# Shaping a minibinder against archaeal Spt4

The surface that this 89-residue minibinder covers on the archaeal transcription elongation factor Spt4 comprises an exposed strand, a short helix and neighbouring loops, with hydrophobic side chains bordered by charged ones. All structures and outcomes here are computed predictions, with no measured affinities behind them.

Target sequence: MNMGKACRQCRYVLESGDKCPVCGSTAFTTFWRGYVIIIDPEKSDIAKKMGITSRGKYALRLSR

Starting binder: DNLSNLRLEIEGGSLIFKFTHKNAIVNIEIKPDDSEEEVAAAVRQFRILSGLPVSKKKLKALTDRVKAFLQQEEPTAAEAQEIRDFALQ

Modelled complex:
């Protein structure tokens, strides 16, 4: 079961709500796979490579 | 970093690369019905996010191993371990 929806603009994953808390977009998909959880974006090389500035879970691939 | 915490798991027929790299937890999923291009993209993403120094030749070989693994009728944990070990060489 896919535990959340991914923002189509920044790939942030949330379980509920209708507005992305990171970028403000209202466009989401439940069709995503793979993820990264960013604990501290300022200390994470992965967050820097992905352009992520807020902690949280992000989808790696949107399949639709 | 040698990514000693890298695990490859089989979940619902998919091969999952799981690892932690400094303040991030990564889960890369490759499905048995992914195209060759999709498998290659996932392997490149693994290489980028893990920071492993993987040559172009090794990326192709890893992609081929993953494809072959996923095309088997009953892929095994031992075979996934072999792919994990190859990725870390």
């Amino acid at each position: 079961m896919n535990m959340g929806k991914a923002c189509r603009q920044c790939r942030y994953v949330l379980e509920s709500g209708d507005k992305c808390p990171v970028c403000g977009s209202t466009a989401f998909t439940t069709f995503w796979r793979g993820y990264v959880i960013i604990i501290d974006p300022e200390k994470s090389d992965i967050a820097k490579k992905m352009g992520i500035t807020s902690r949280g879970k992000y989808a790696l691939r949107l399949s639709r | 970093d040698n990514l000693s915490n890298l695990r490859l798991e089989i979940e619902g027929g998919s091969l999952i690369f799981k690892f932690t790299h400094k303040n991030a937890i990564v889960n890369i999923e490759i499905k048995p019905d992914d195209s060759e291009e999709e498998v290659a993209a996932a392997v490149r993403q693994f290489r980028i996010l893990s920071g492993l120094p993987v040559s172009k030749k090794k990326l192709k070989a890893l992609t081929d191993r993953v494809k072959a693994f996923l095309q088997q009728e009953e892929p095994t944990a031992a075979e996934a371990q072999e792919i994990r070990d190859f990725a870390l060489q």

Initially, binder I25 and N27 in the third strand pair with the backbone of target I37 and Y35. Binder L49, in the first helix, rests against target I46, M50 and L60. Each candidate is made from and compared with the template, the best design so far, and its replacements persist only if it becomes the new template.

## A to L at position 24, D to V at 34, L to F at 49

These replacements bring a large predicted loss. Binder L24 reaches beyond target I46 to V36 and I38, and binder F49 also gains target V36. However, binder V34 gives up the salt bridge to target R33, and binder H21 and I48 lose their contacts. The added bulk may displace its neighbours.

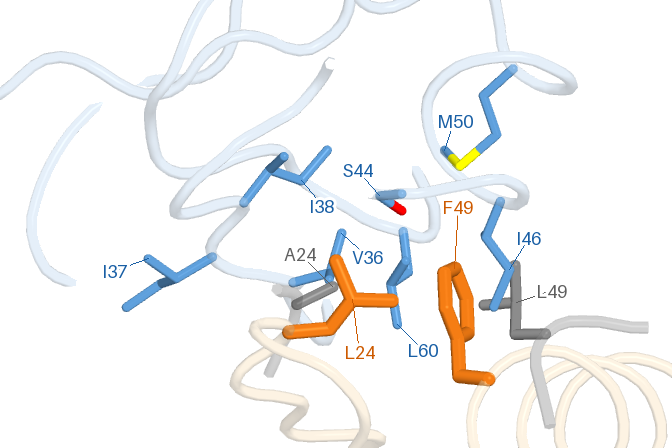
Replacements A to L at position 24 and L to F at 49 near target V36, I38 and I46, with old side chains gray, new ones orange and target residues blue. These views use one predicted model apiece and draw its polar contacts as dashes; a bond that most other predictions lack is treated as absent in the text.

## A to I at position 41

This replacement is predicted to be harmless. In the binder's first helix, A41 has no stable target contact and I41 only grazes target R61, so the larger side chain probably finds little to bury.

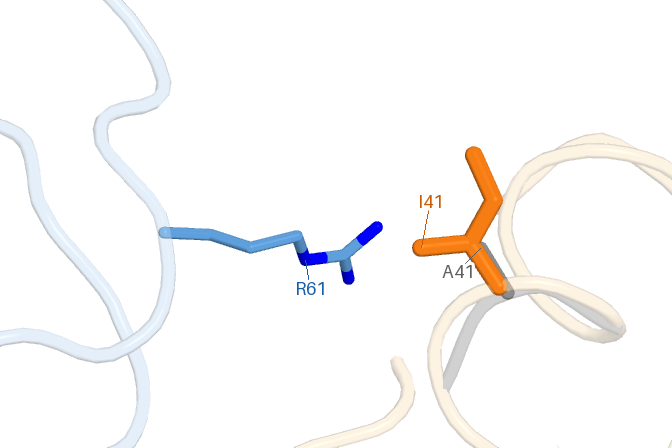
A to I at position 41, with target R61.

## N to L at position 27, D to Q at 34, Q to P at 45

The combination is predicted to be very harmful. Originally these binder positions meet target Y35, R33 and L60, respectively, but the candidate cannot be placed reliably, leaving its contacts unknown. Proline lacks a backbone amide hydrogen and may disrupt the binder's helix, although its effect is not isolated.

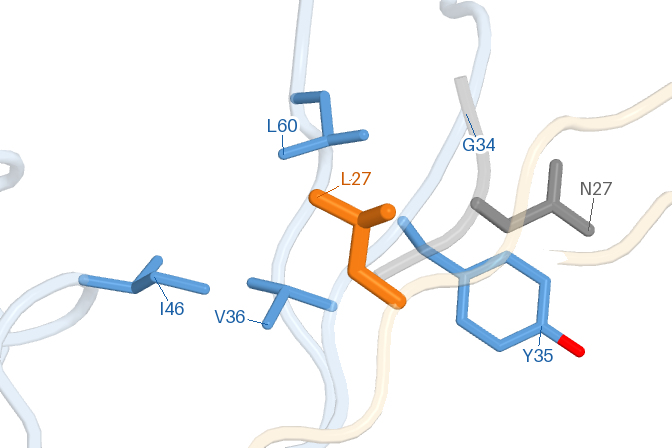
N to L at position 27, with target G34, Y35 and V36.

## A to Y at position 42

The prediction is essentially unchanged. Where the binder's helical A42 makes no lasting contact, Y42 lies against target R33 and R61 and hydrogen bonds to both, while binder E29 also meets R33. The contacts do not explain why no gain follows.

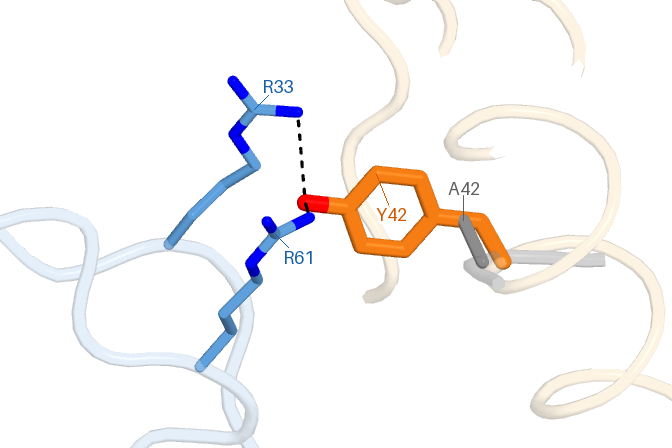
A to Y at position 42, with target R33 and R61.

## E to D at position 29

Shortening this third-strand side chain is predicted to be harmless. Binder E29 skims target R33 and G34, whereas D29 makes a backbone hydrogen bond with R33. The charge is conserved, and one bond may add little in competition with water.

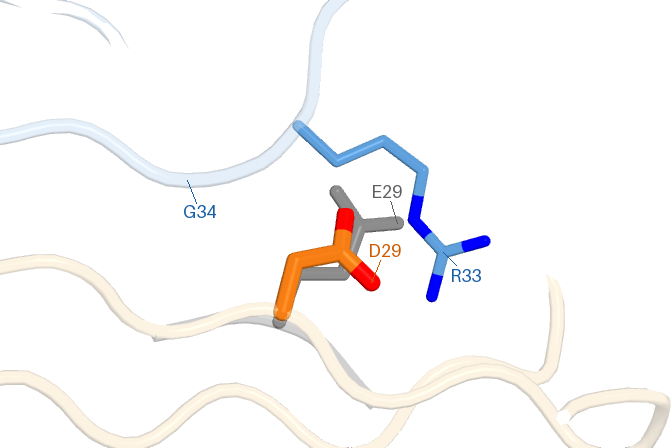
E to D at position 29, with target R33 and G34.

## H to N at position 21, K to Q at 22, I to V at 25, Q to A at 45

Neither gain nor loss is predicted. In order, the four positions surrender contacts with target I46, D45, I39 and L60. Binder V25 still pairs with target I37, however, and binder N23 adds a backbone bond to target D40. Backbone pairing may sustain the interface as side-chain contacts thin.

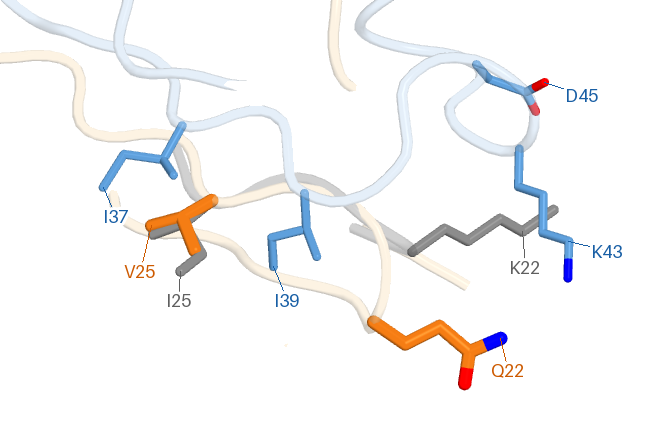
I to V at position 25 and K to Q at 22, with target I37, I39 and D45.

## K to D at position 22, N to Y at 27, D to Q at 34, L to V at 49

This candidate suffers a large predicted loss. Binder D22 hydrogen bonds with target S44, D45 and I46, but puts a like charge beside D45, formerly a salt-bridge partner. Binder Y27 preserves strand pairing, Q34 loses the bridge to target R33, and the shorter V49 no longer reaches target M50 or L60. Binder H21, A24 and I48 also lose contacts, so the damage may have several sources.

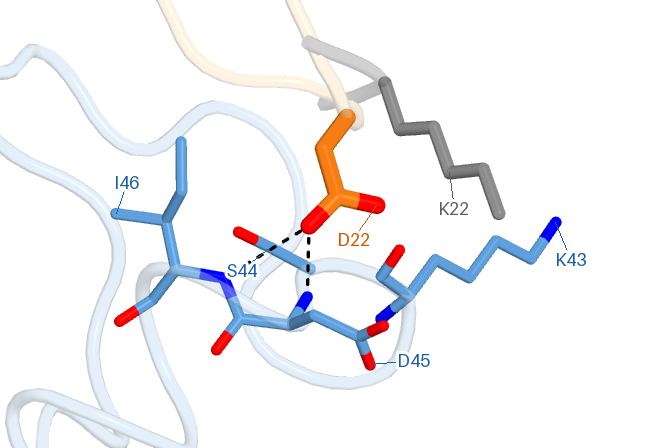
K to D at position 22, with target S44, D45 and I46.

## I to K at position 48

Lysine at this helical position is predicted to be harmless. It retains the backbone hydrogen bond with target K49 and adds packing against that residue, a benefit perhaps offset by their shared positive charge.

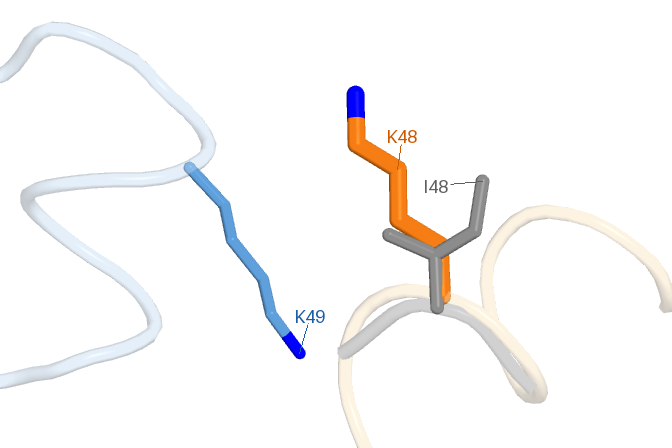
I to K at position 48, with target K49.

## H to D at position 21, N to S at 23, V to L at 43

Together these yield a predicted gain, and the candidate becomes the template. Binder H21, in the second strand, simply leans on target I46. D21 keeps that contact while hydrogen bonding to target S44 and the backbone of D45 and I46. A carboxylate suits the first turn of a helix, where backbone amides lack partners.

Binder S23 retains the backbone bond to target I39, and binder position 43 still has no stable contact. Binder V26 gains target V36 and I46, and binder I28 gains target L60, while binder L49 leaves I46. No single replacement can take the credit here.

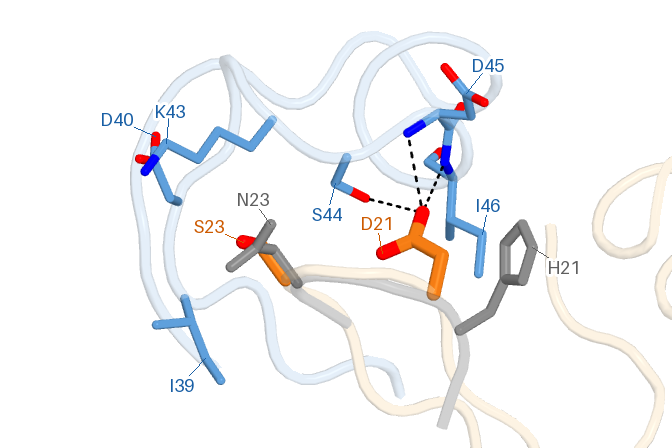
H to D at position 21 and N to S at 23, with target I39, S44, D45 and I46.

## S to G at position 23

Glycine is predicted to be helpful and joins the template. This binder loop residue gives up packing against target D40 and K43, but its backbone now bonds to both target I39 and D40. Glycine's conformational freedom probably lets the loop fit more closely. Binder I25 also gains packing with target I39, and binder L49 a backbone bond with target K49.

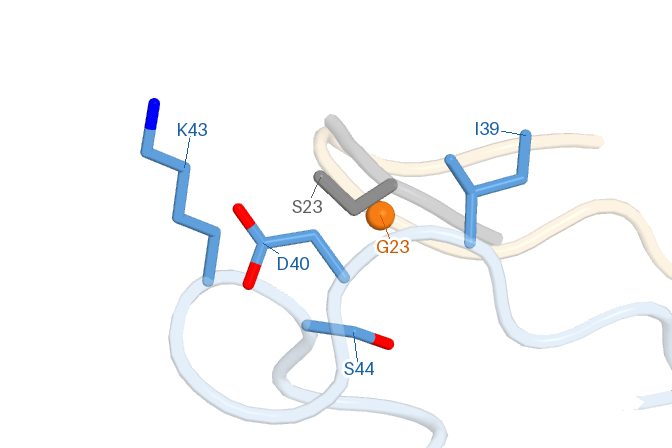
S to G at position 23, with target I39, D40 and K43.

## G to Q at position 23, A to F at 24, I to F at 28, I to E at 48

The result is a large predicted loss. All four positions keep their contacts, and binder Q23 and F24 add more. Yet binder D21 loses its hydrogen bonds to target S44 and D45, suggesting that nearby bulk pushes the aspartate out of place.

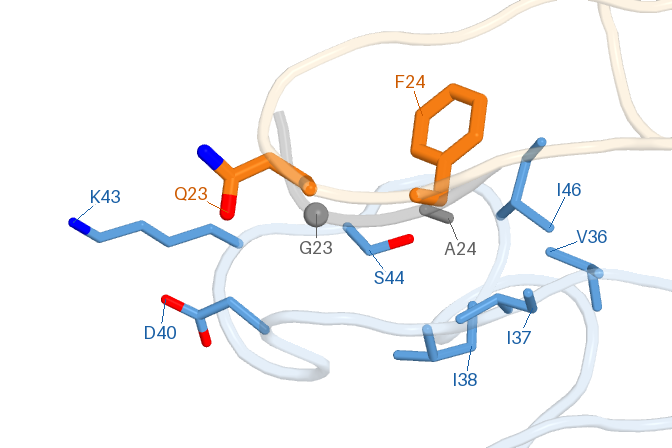
G to Q at position 23 and A to F at 24, with target I38, D40, S44 and I46.

## F to W at position 19

This second-strand replacement leaves the prediction level. Either ring lies against target I46, although binder V26 loses target V36 when tryptophan is present. The larger aromatic seems to fit without offering an advantage.

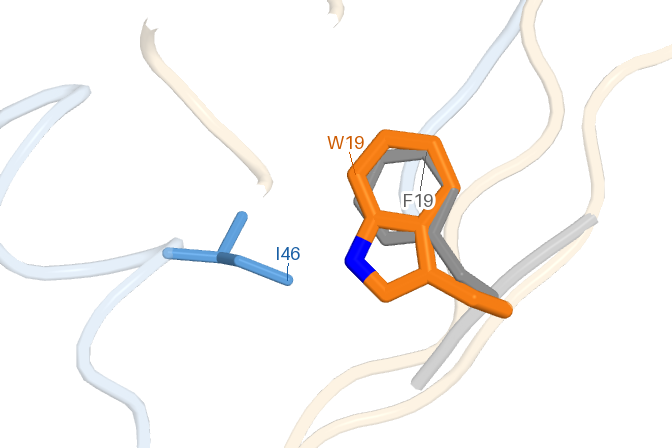
F to W at position 19, with target I46.

## D to Q at position 21, A to H at 24, D to M at 34, L to F at 49

This set is predicted to be strongly harmful. Binder Q21 loses the aspartate's entire network, and M34 touches target R33 without a salt bridge. Binder H24 bonds to target S44, while binder F49 shifts from target K49 and M50 to I46 and L60. These new contacts apparently cannot compensate, especially as binder F19 and V26 both leave target I46.

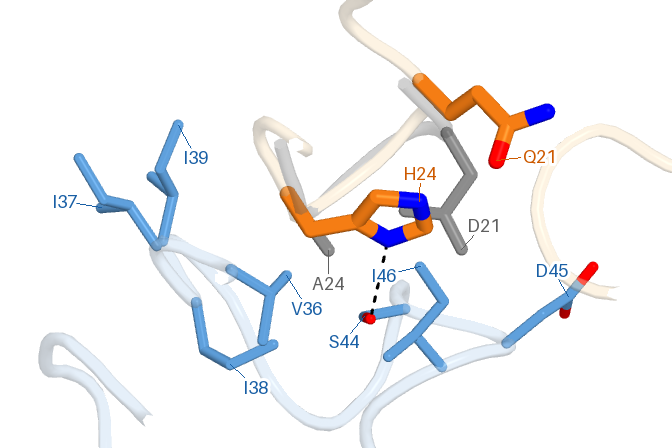
D to Q at position 21 and A to H at 24, with target S44, D45 and I46.

## I to K at position 25, K to E at 31, D to A at 34, S to N at 50

Collectively, these are predicted to be harmless. Binder K25 preserves the contacts with target I37 and I39, and binder N50, like serine, only brushes target K49. Binder A34 loses the salt bridge to target R33, but E31 in the same loop forms one with target R61 and removes a like-charge pairing. The changes may balance.

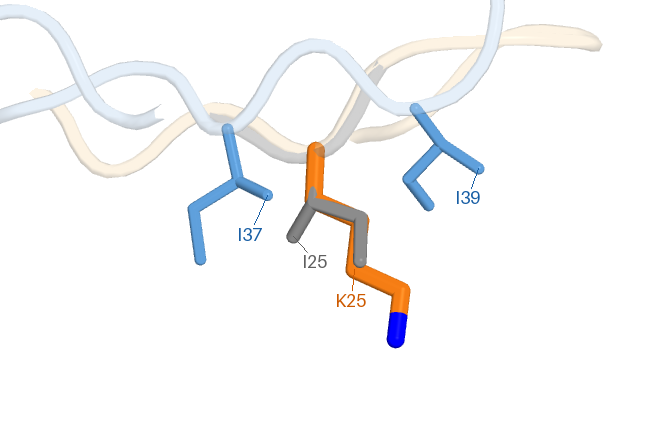
I to K at position 25, with target I37 and I39.

## I to T at position 28, E to N at 29, D to F at 34, I to K at 48

Here there is a predicted loss. Binder T28 scarcely reaches target L60, against which isoleucine packs, and binder F34 forfeits the bridge to target R33 with no substitute. Binder N29 stays peripheral and K48 keeps its backbone bond. Reduced hydrophobic packing and lost charge pairing are both plausible causes.

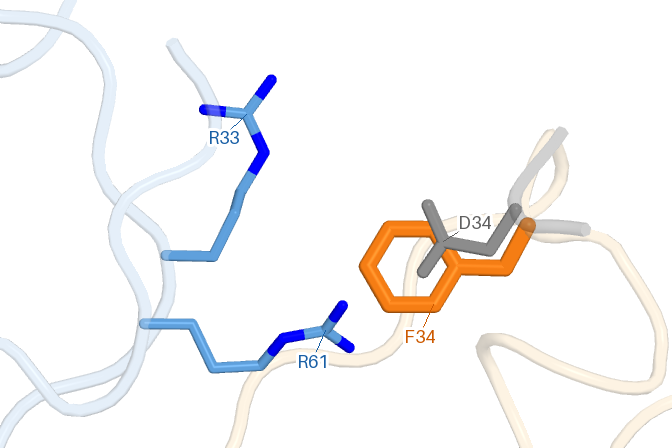
D to F at position 34, with target R33 and R61.

## D to H at position 21

Restoring histidine causes a large predicted loss. Binder H21 still touches target I46, but the hydrogen bonds to target S44, D45 and I46 vanish, and binder F19 and V26 lose their packing against I46. A recovered salt bridge from binder K22 to target D45 does not make up the difference. This single replacement isolates the importance of D21 in this template.

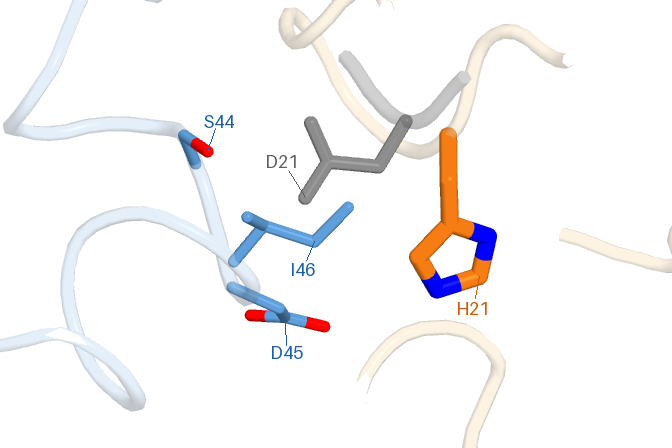
D to H at position 21, with target S44, D45 and I46.

## T to I at position 20, K to N at 22, K to H at 31, L to I at 52

A predicted gain carries all four into the template. Binder H31 stays against target R33 without lysine's like-charge repulsion. Nearby, binder E29 engages target R33 and R61, and binder D34 adds a salt bridge to R61. Binder I20, N22 and I52 have little or no target contact. Relief of repulsion is a reasonable explanation, though position 31 is not tested alone.

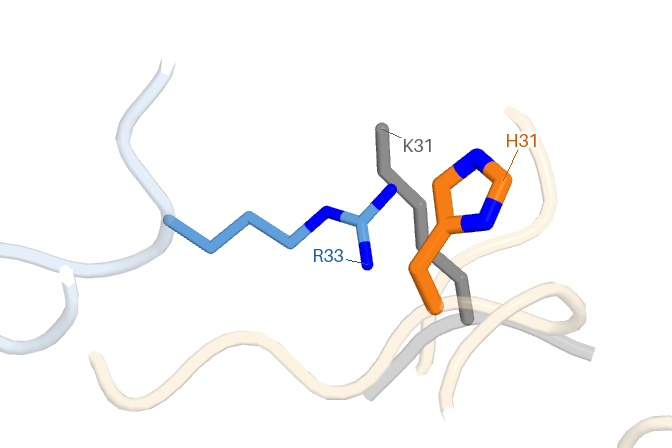
K to H at position 31, with target R33.

## E to Q at position 38

Removing this charge from the binder's first helix is predicted to be harmless. Both side chains make only glancing contact with target R61, probably too little for the charge to matter.

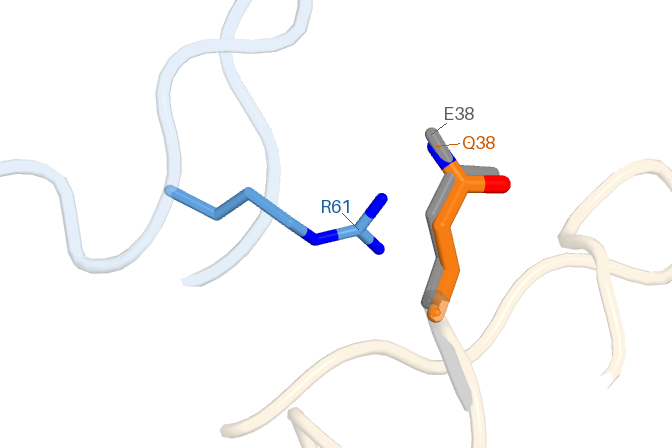
E to Q at position 38, with target R61.

## D to R at position 21, N to K at 27, G to E at 51

These replacements are predicted to be harmful. Binder R21 trades the aspartate's hydrogen bonds for a salt bridge with target D45. Binder K27 keeps backbone pairing with target Y35 but loses a further hydrogen bond to it. Binder E51 bridges to target K49 while approaching the like-charged D45. The new salt bridges seem a poor exchange for the lost bonds.

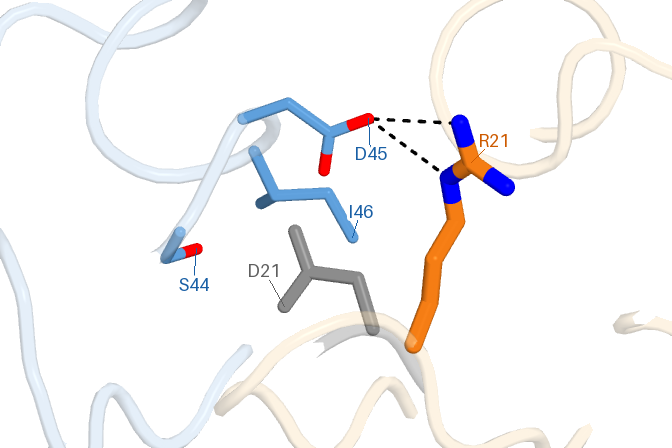
D to R at position 21, with target S44, D45 and I46.

## What Spt4 asks of a binder

The best design shows a large predicted gain over the start and carries I20, D21, N22, G23, H31, L43 and I52.

Final binder: DNLSNLRLEIEGGSLIFKFIDNGAIVNIEIHPDDSEEEVAAALRQFRILSGIPVSKKKLKALTDRVKAFLQQEEPTAAEAQEIRDFALQ

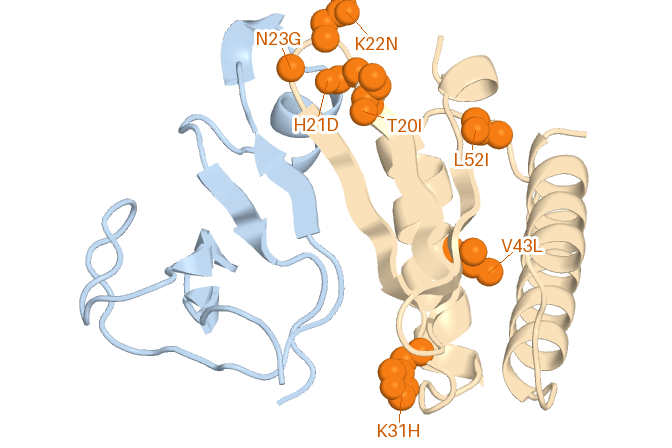
The whole final complex, with the target pale blue, the binder pale orange and side chains that differ from the start as orange spheres.

The predictions favor a binder that pairs with the target's exposed strand and caps its helix. The clearest side-chain preferences are aspartate at binder position 21, bonding to target S44, D45 and I46, and glycine at 23, whose backbone meets target I39 and D40. Binder positions 25 and 27 supply backbone pairing with target I37 and Y35, and 25 tolerates varied side chains.

Around these bonds, the favored design sets hydrophobic F19, A24 and V26 against target I46, I28 against target L60, and L49 against target M50. Opposite target R33 and R61, the predictions lean toward acidic partners such as binder E29 and D34, with no lysine at 31.

They argue against replacing binder D21 and, less certainly because the changes come in groups, against bulk at 24, proline at 45, and phenylalanine or valine at 49. Extra peripheral contacts alone bring no predicted gain.